# Fitting a minibinder to protoporphyrinogen IX dehydrogenase

The surface covered by this binder lay on protoporphyrinogen IX dehydrogenase [quinone] from Enterococcaceae. It consisted mainly of a helix with exposed hydrophobic side chains and a neighbouring aromatic loop, with charged residues around the edges. The binder was a 72-residue miniprotein of three helices.

Target sequence: MIFLYYSTVDGQTKRIAEKIESVLKENGERVTIKEIEEKTVTDDYTFSGNDKVILLASIRYGFFPKKVYRFVEKARLANVSCESYFIGVNLIARNVEKQSVENNVYVRKFLEKITWQPTKVKIFAGALNYTKYNFFDKKMIQLIMKITNGPTDASVDTDFTDWASVKEFAESLIAE

Starting binder: EDDEDEAEENRKKFALALAYLGSADETDEEALKEASKELNKVLSDFFGPEFEVDEEVKEIGKEFLEELKKKQ

Folding the sequences together gives this model.
Amino acid sequence: MIFLYYSTVDGQTKRIAEKIESVLKENGERVTIKEIEEKTVTDDYTFSGNDKVILLASIRYGFFPKKVYRFVEKARLANVSCESYFIGVNLIARNVEKQSVENNVYVRKFLEKITWQPTKVKIFAGALNYTKYNFFDKKMIQLIMKITNGPTDASVDTDFTDWASVKEFAESLIAE
Amino acid sequence: EDDEDEAEENRKKFALALAYLGSADETDEEALKEASKELNKVLSDFFGPEFEVDEEVKEIGKEFLEELKKKQ
């Protein structure tokens, strides 16, 4: 069975997780998908060696949310016997060279703070949804985009996600 | 604090630094230099201290501060 867990800020990571689920189900895989909830504790994090566990998360102001770290601990991802995957979603990954752990500071710092060593790490670019941000976040994100040579026109939303790459990743999870 | 979210803490630090930049007197070079230094401290972990505070950055700061004042 394939288990998808996601943490999303503005919905793009949810869309990516749903696309992966859709591709896997269309190819006959058994898939569950669940959003990580703040302070939720469950006792049903039990995985067999034939399972795959995928954690998708997006950053907020340079950090993954604390609930992501809490999930890694509660699900005991450092100790699973199955293949496990971390998918980091952030805006700097719009630059293809930033789609590696070596070059993506946010994903690198996350992995350095935890004991879990995923079987594979994948990094996707997210979406820049200025029209969904409140005024203060909009201005702060404009500054971040200016510093990283991204779009600063706050009247325009941009989807940086390479959906073909998302589909290809999902297909790579299909049982042989 | 162990219970605080690092993402939310960094957001607050960034907001304060940007408000500080927006409050600096444009004719006071020392005030602008100090505000720029504080903003760079917040951002140095991810972007390095190499960016320059230019007219667009100052305008972003002013607009941020003006909206913050409306909430008081």

The structures and outcomes were all computed rather than measured, so each effect on binding is a reasonable guess at most. A script chose the mutations, always in the binder, and each design was built on the running best and compared with it.

## Helix 1 and the surface beneath it

Against the running best, still the starting sequence, A7W/N10L/E67Y likely lost heavily on binding. No reliable pose emerged. Binder Ala7 had rested against target Arg60 and Phe63, Asn10 had hydrogen-bonded to the backbone of target Tyr61, and Glu67 in helix 3 had touched target Phe135 and Phe136. Tryptophan may have been too bulky, and leucine could not make that side-chain hydrogen bond, but the effects were not separated.

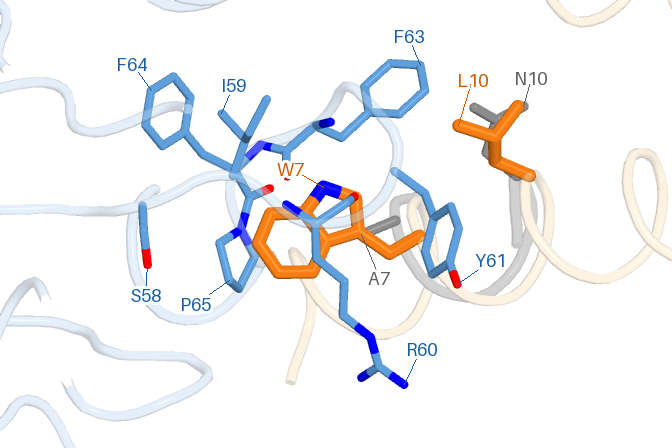
A7W and N10L, laid onto the earlier design's pose near target Arg60, Tyr61 and Phe63, with old side chains in gray, new ones in orange and target residues in blue. Here and below, any dashes link polar atoms that lie close in one sampled model; the text goes by what most predictions agree on, which may be fewer bonds.

With L18Y, predicted binding deteriorated sharply. Binder Leu18 had packed against target Met140, and the variant could not be placed with confidence. A larger ring with a polar tip probably did not fit this hydrophobic site.

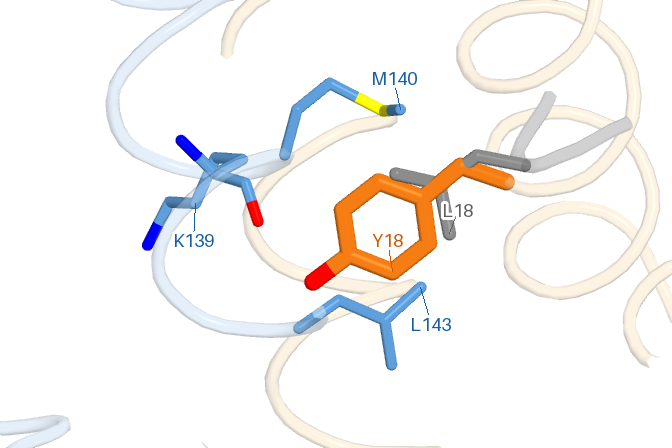
L18Y beside target Lys139, Met140 and Leu143.

All told, D3M/R11P was expected to bind far more weakly. It had no dependable pose. Binder Asp3 had only grazed target Lys66, whereas Arg11, despite the like charge of target Arg60 nearby, had packed on target Tyr61 and Met140 and formed a salt bridge with Asp137. Proline gave up that long charged side chain and tends to break helices, making it the likelier cause.

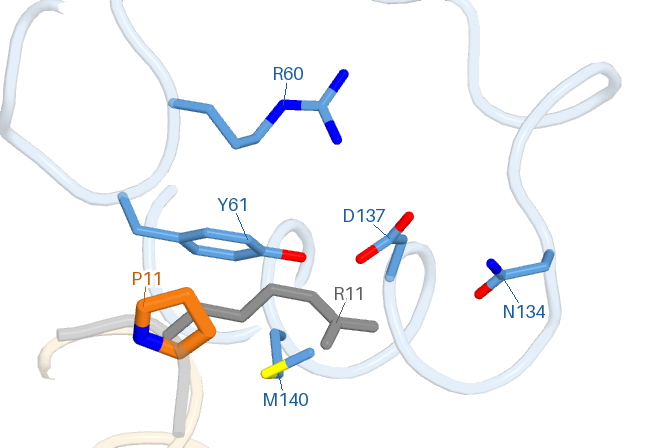
R11P with target Arg60, Tyr61, Asp137 and Met140.

## Along the target helix and across to the loop

In silico, L39V/I60P lowered affinity greatly, and its placement was uncertain. Binder Leu39 in helix 2 had contacted target Leu143, and Ile60 in helix 3 had lain against target Lys139 and Gln142. Valine has less reach, and proline may have distorted helix 3. Either could have contributed.

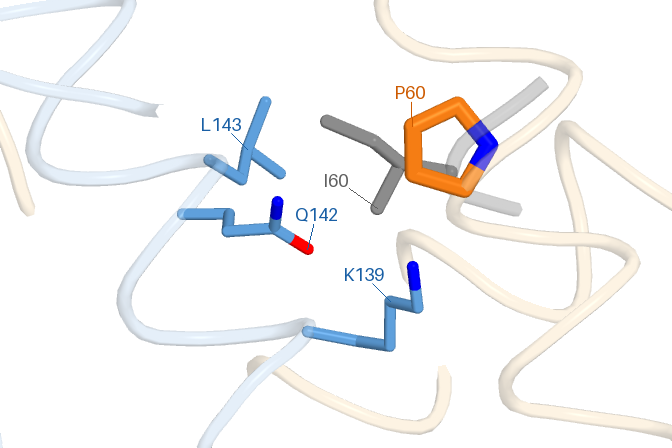
I60P, laid onto the earlier design's pose beside target Lys139, Gln142 and Leu143.

The predicted verdict on F47L was that it stabilized binding, and it became the running best. At this helix 2 position, phenylalanine had contacted target Ile144, Ile147 and Thr148. Leucine kept only the isoleucines, but neighbouring binder Phe46 gained contacts with target Tyr61 and Ile144. The smaller side chain may have let its neighbour settle more closely.

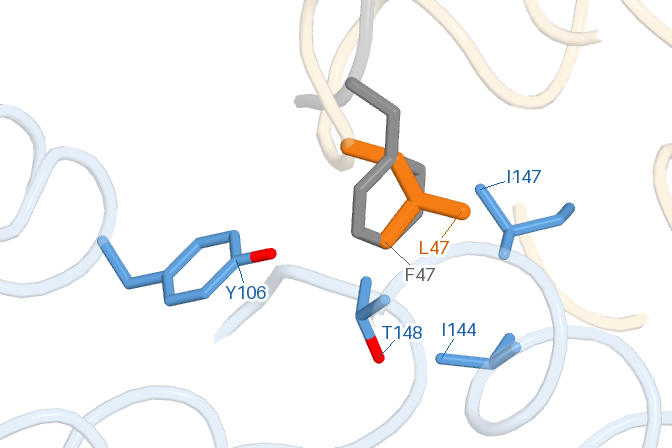
F47L among target Tyr106, Ile144, Ile147 and Thr148.

For A7G/L68W, the computed call was improved binding, and both mutations were carried forward. Binder Gly7 only brushed the target loop where alanine had packed on Arg60 and Phe63. In helix 3, Trp68 took over leucine's contact with target Phe136. Glycine may have relieved crowding, or the broad indole ring may have covered the phenylalanine better, but neither was tested alone.

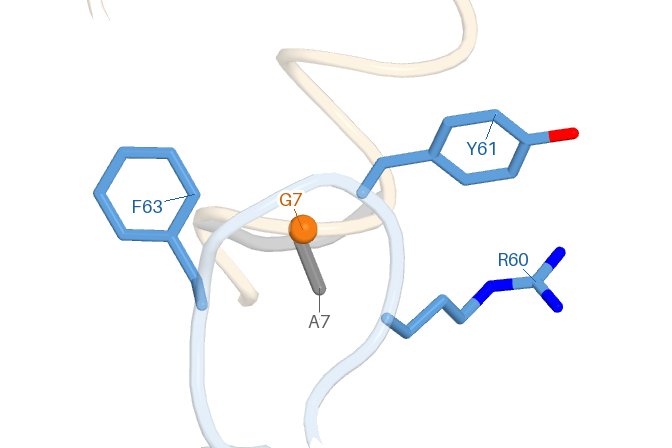
A7G next to target Arg60, Tyr61 and Phe63.

Against the running best, P49F/E63A likely tied on binding and was not kept. Binder Phe49 reached target Ile147 and Thr148, where the loop proline had made no lasting contact, while Ala63 gave up glutamate's salt bridge with target Lys139. Smaller shifts included binder Leu47 leaving target Ile144. Gains and losses may have cancelled.

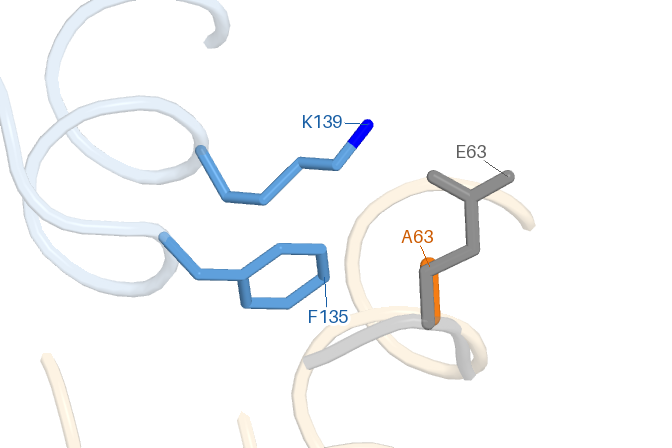
E63A near target Phe135 and Lys139.

## The hydrophobic centre around target Tyr61 and Met140

With F46L, modelled binding deteriorated. Binder Phe46 had packed on target Tyr61, Gly62 and Ile144. Leucine lost the glycine contact but kept the others, along with a backbone hydrogen bond to target Tyr106. The flat ring probably filled this space more completely, so the substitution that helped at binder position 47 hurt one residue away.

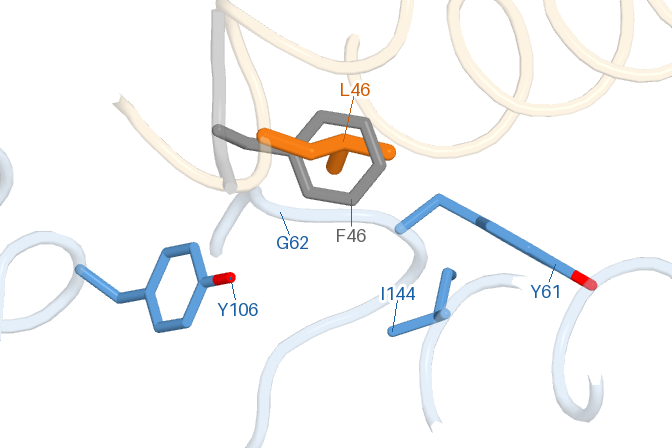
F46L with target Tyr61, Gly62, Tyr106 and Ile144.

All told, F14L/N40K was predicted to bind more weakly. Binder Phe14 had spanned target Tyr61, Met140, Leu143 and Ile144. Leucine no longer reached Leu143, and binder Leu47 also slipped off target Ile144. Binder position 40 made no persistent contact with either side chain, so looser central packing was the more plausible explanation.

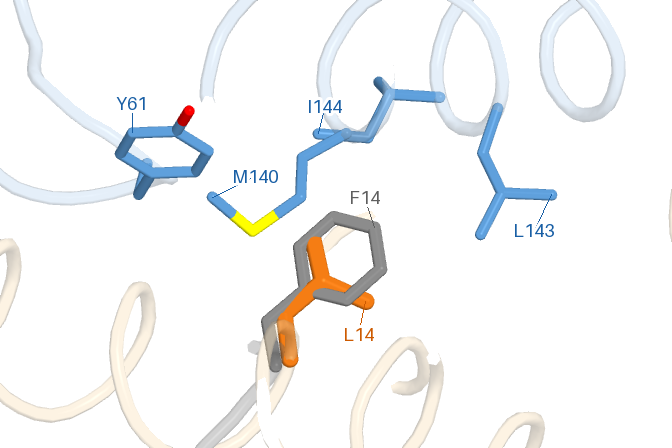
F14L among target Tyr61, Met140, Leu143 and Ile144.

In silico, A15K/F46L/F64M lowered affinity. Binder Lys15 added target Phe136 to alanine's contact with Met140, and Met64 retained phenylalanine's partners, target Phe136 and Met140, while adding Lys139. Binder Leu46, however, lost target Gly62 and Ile144. Since F46L was unfavourable alone, it could have accounted for the result.

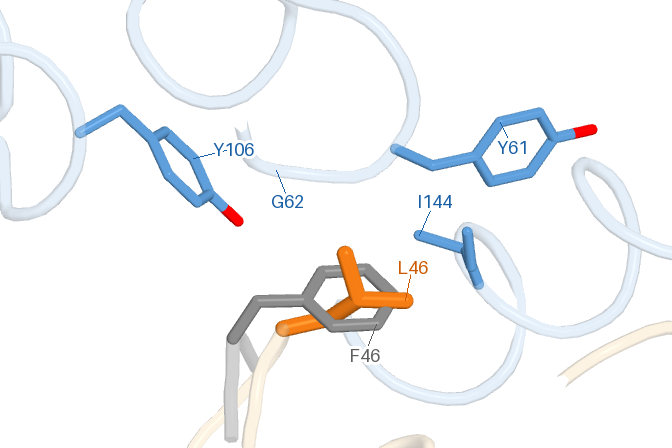
F46L beside target Tyr61, Gly62, Tyr106 and Ile144.

The predicted verdict on A15K alone was neutral, so the running best stood. The binder's lysine again reached target Phe136 as well as Met140. Its hydrocarbon stem could lie along these side chains, but the added contact brought no evident benefit.

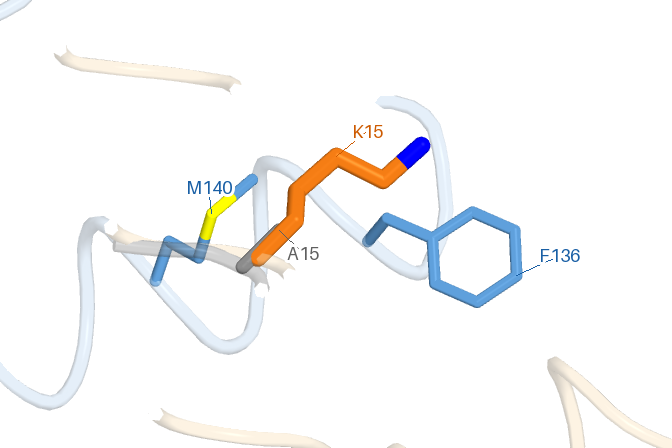
A15K against target Phe136 and Met140.

## The binder's amino terminus

For E6L/G7D/E8W, the computed call was greatly weakened binding. No trustworthy pose was found. Binder Glu6 and Glu8 had formed salt bridges with target Lys113 and Arg60 respectively, which hydrophobic replacements could not do. Aspartate also put a charged side chain where binder Gly7 had skimmed the target loop. Any of these changes may have mattered.

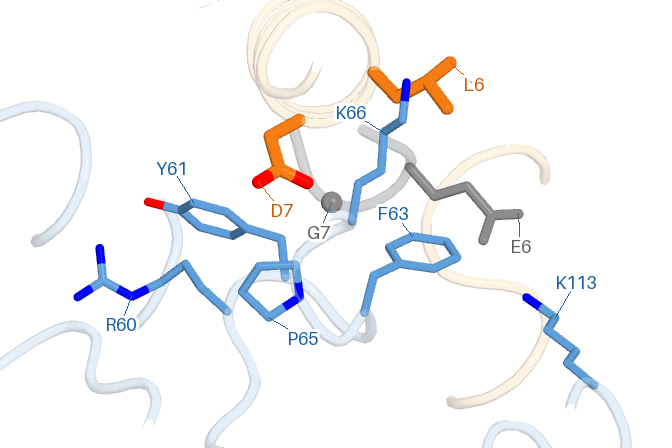
G7D and E6L near target Arg60, Tyr61, Phe63 and Lys113.

Against the running best, D2E/E4Q/E6T likely lost heavily on binding. Binder Asp2 had paired with target Lys66, which Glu4 had grazed, and neither replacement held a contact. Binder Thr6 lost the salt bridge to target Lys113 and scarcely reached Phe63. Both designs that replaced Glu6 fared badly, suggesting a role for this charge pair, although both carried other mutations.

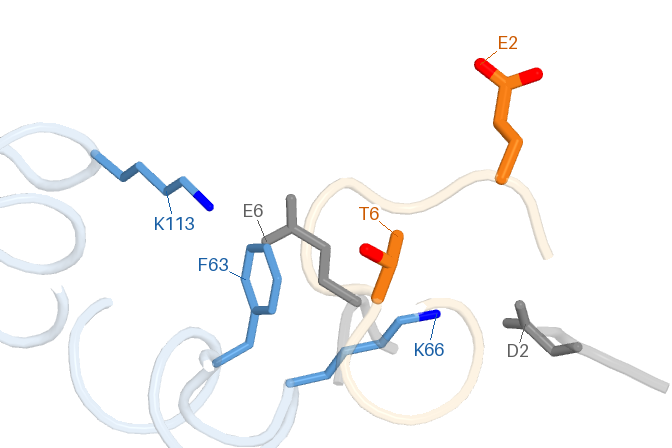
E6T and D2E with target Phe63, Lys66 and Lys113.

## Helix 3, the loop before it and their neighbours

With I60T, predicted binding held steady, and the mutation was not adopted. The binder's threonine packed on target Lys139 as isoleucine had, although binder Glu63 lost its packing against that lysine. A small polar side chain apparently sufficed at this edge in this background.

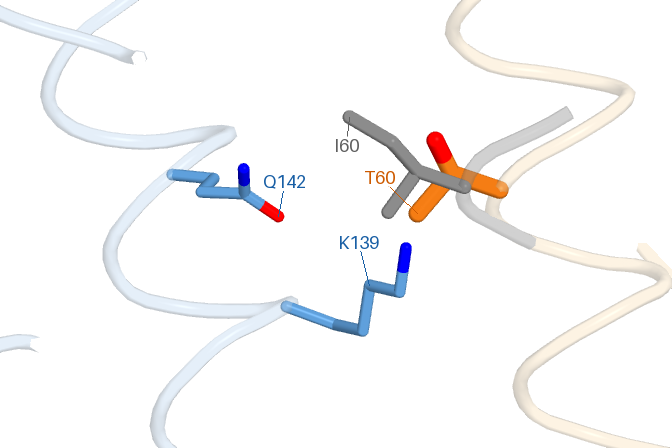
I60T near target Lys139 and Gln142.

All told, L16D/F51I/L65Y was expected to bind more strongly, and it became the running best. In the binder's loop, Ile51 kept phenylalanine's contact with target Ile147, and binder Leu43 now packed there too. Binder positions 16 and 65 had no sustained target contact before or after. Aliphatic side chains may have fitted better around the target's isoleucine, but indirect effects of the other two mutations could not be excluded.

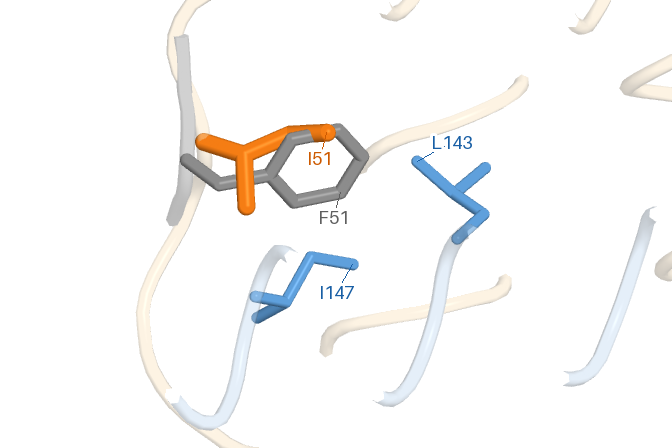
F51I beside target Leu143 and Ile147.

In silico, E56D left affinity about the same and was not retained. Like glutamate, the binder's aspartate packed on target Lys146 and formed a salt bridge with it. A flexible lysine could presumably accommodate either length of acid.

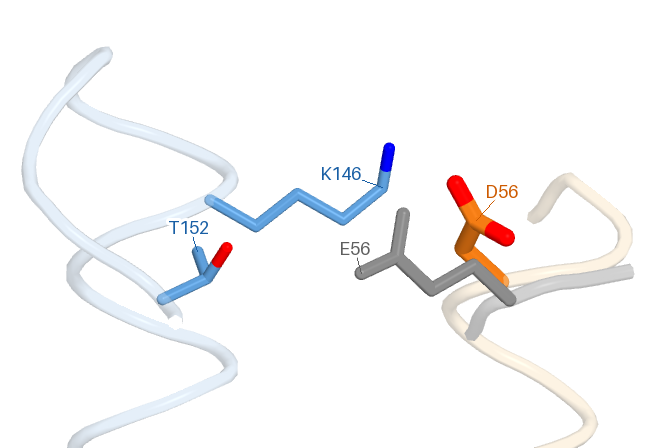
E56D with target Lys146 and Thr152.

The predicted verdict on F46L/E56D/F64N was that it strongly destabilized binding. Binder Leu46 kept its partners, but Asp56 now lost target Lys146. Binder Asn64 touched only target Lys139, whereas phenylalanine had also covered Phe136 and Met140, and several other hydrophobic contacts disappeared. Since F46L alone had cost less and E56D alone had been neutral, a polar residue over this nonpolar patch probably deepened the loss.

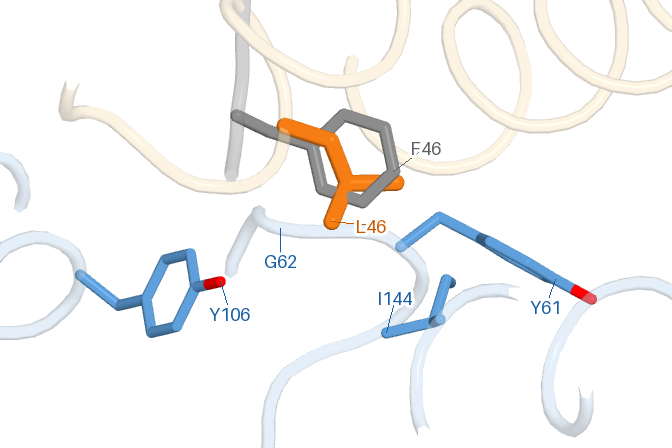
F46L among target Tyr61, Gly62, Tyr106 and Ile144.

For A15K/I60T, the computed call was weakened binding. Binder Lys15 again added target Phe136, while Thr60 lost target Gln142 and binder Glu63 stopped packing on target Lys139. Each mutation had been neutral alone in the previous running best. Small costs may have added up, or the changed background may have mattered, and the contacts did not settle which.

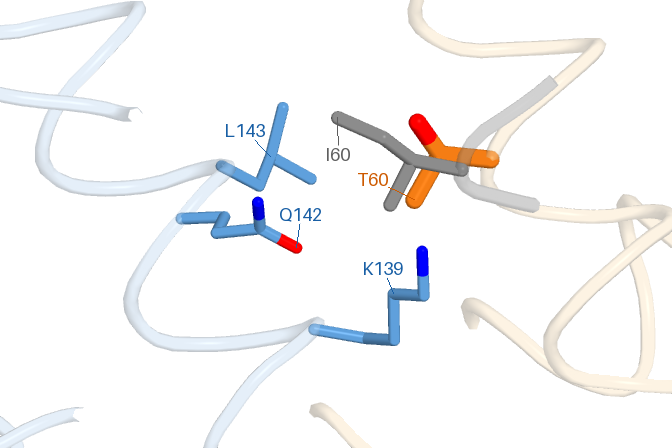
I60T beside target Lys139, Gln142 and Leu143.

## The interface as a whole

The best design overall carried A7G/L16D/F47L/F51I/L65Y/L68W. It had a confidently modelled interface and was predicted to bind far better than the starting binder.

Final binder: EDDEDEGEENRKKFADALAYLGSADETDEEALKEASKELNKVLSDFLGPEIEVDEEVKEIGKEFYEEWKKKQ

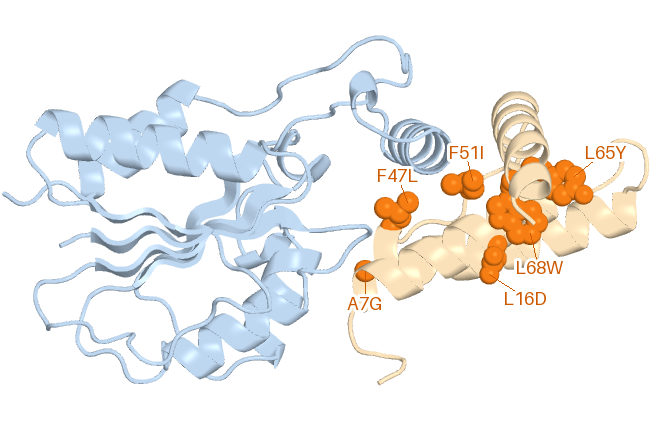
The whole final complex, with the target in pale blue, the binder in pale orange and side chains that differ from the start as orange spheres.

The predictions favoured a closely fitted hydrophobic centre over target Tyr61, Met140, Leu143, Ile144 and Ile147. In the binder, that meant phenylalanine at 46 and probably 14, with leucine at 18 and 47. Binder Phe64 and Trp68 covered target Phe136, Ile51 met target Ile147, and a tiny residue sat at binder position 7, though none of these was tested alone.

Around that centre, the favoured designs kept binder Glu6 and Glu8 opposite target Lys113 and Arg60, Arg11 opposite target Asp137, and Asn10 bonded to the backbone of target Tyr61. Either acid served at binder position 56, facing target Lys146.

The predictions argued against tyrosine at binder position 18 and leucine at 46. Less directly, they disfavoured prolines within the helices, a polar residue at 64 and loss of the amino-terminal salt bridges. They also cautioned against assuming that individually neutral mutations stay neutral when combined.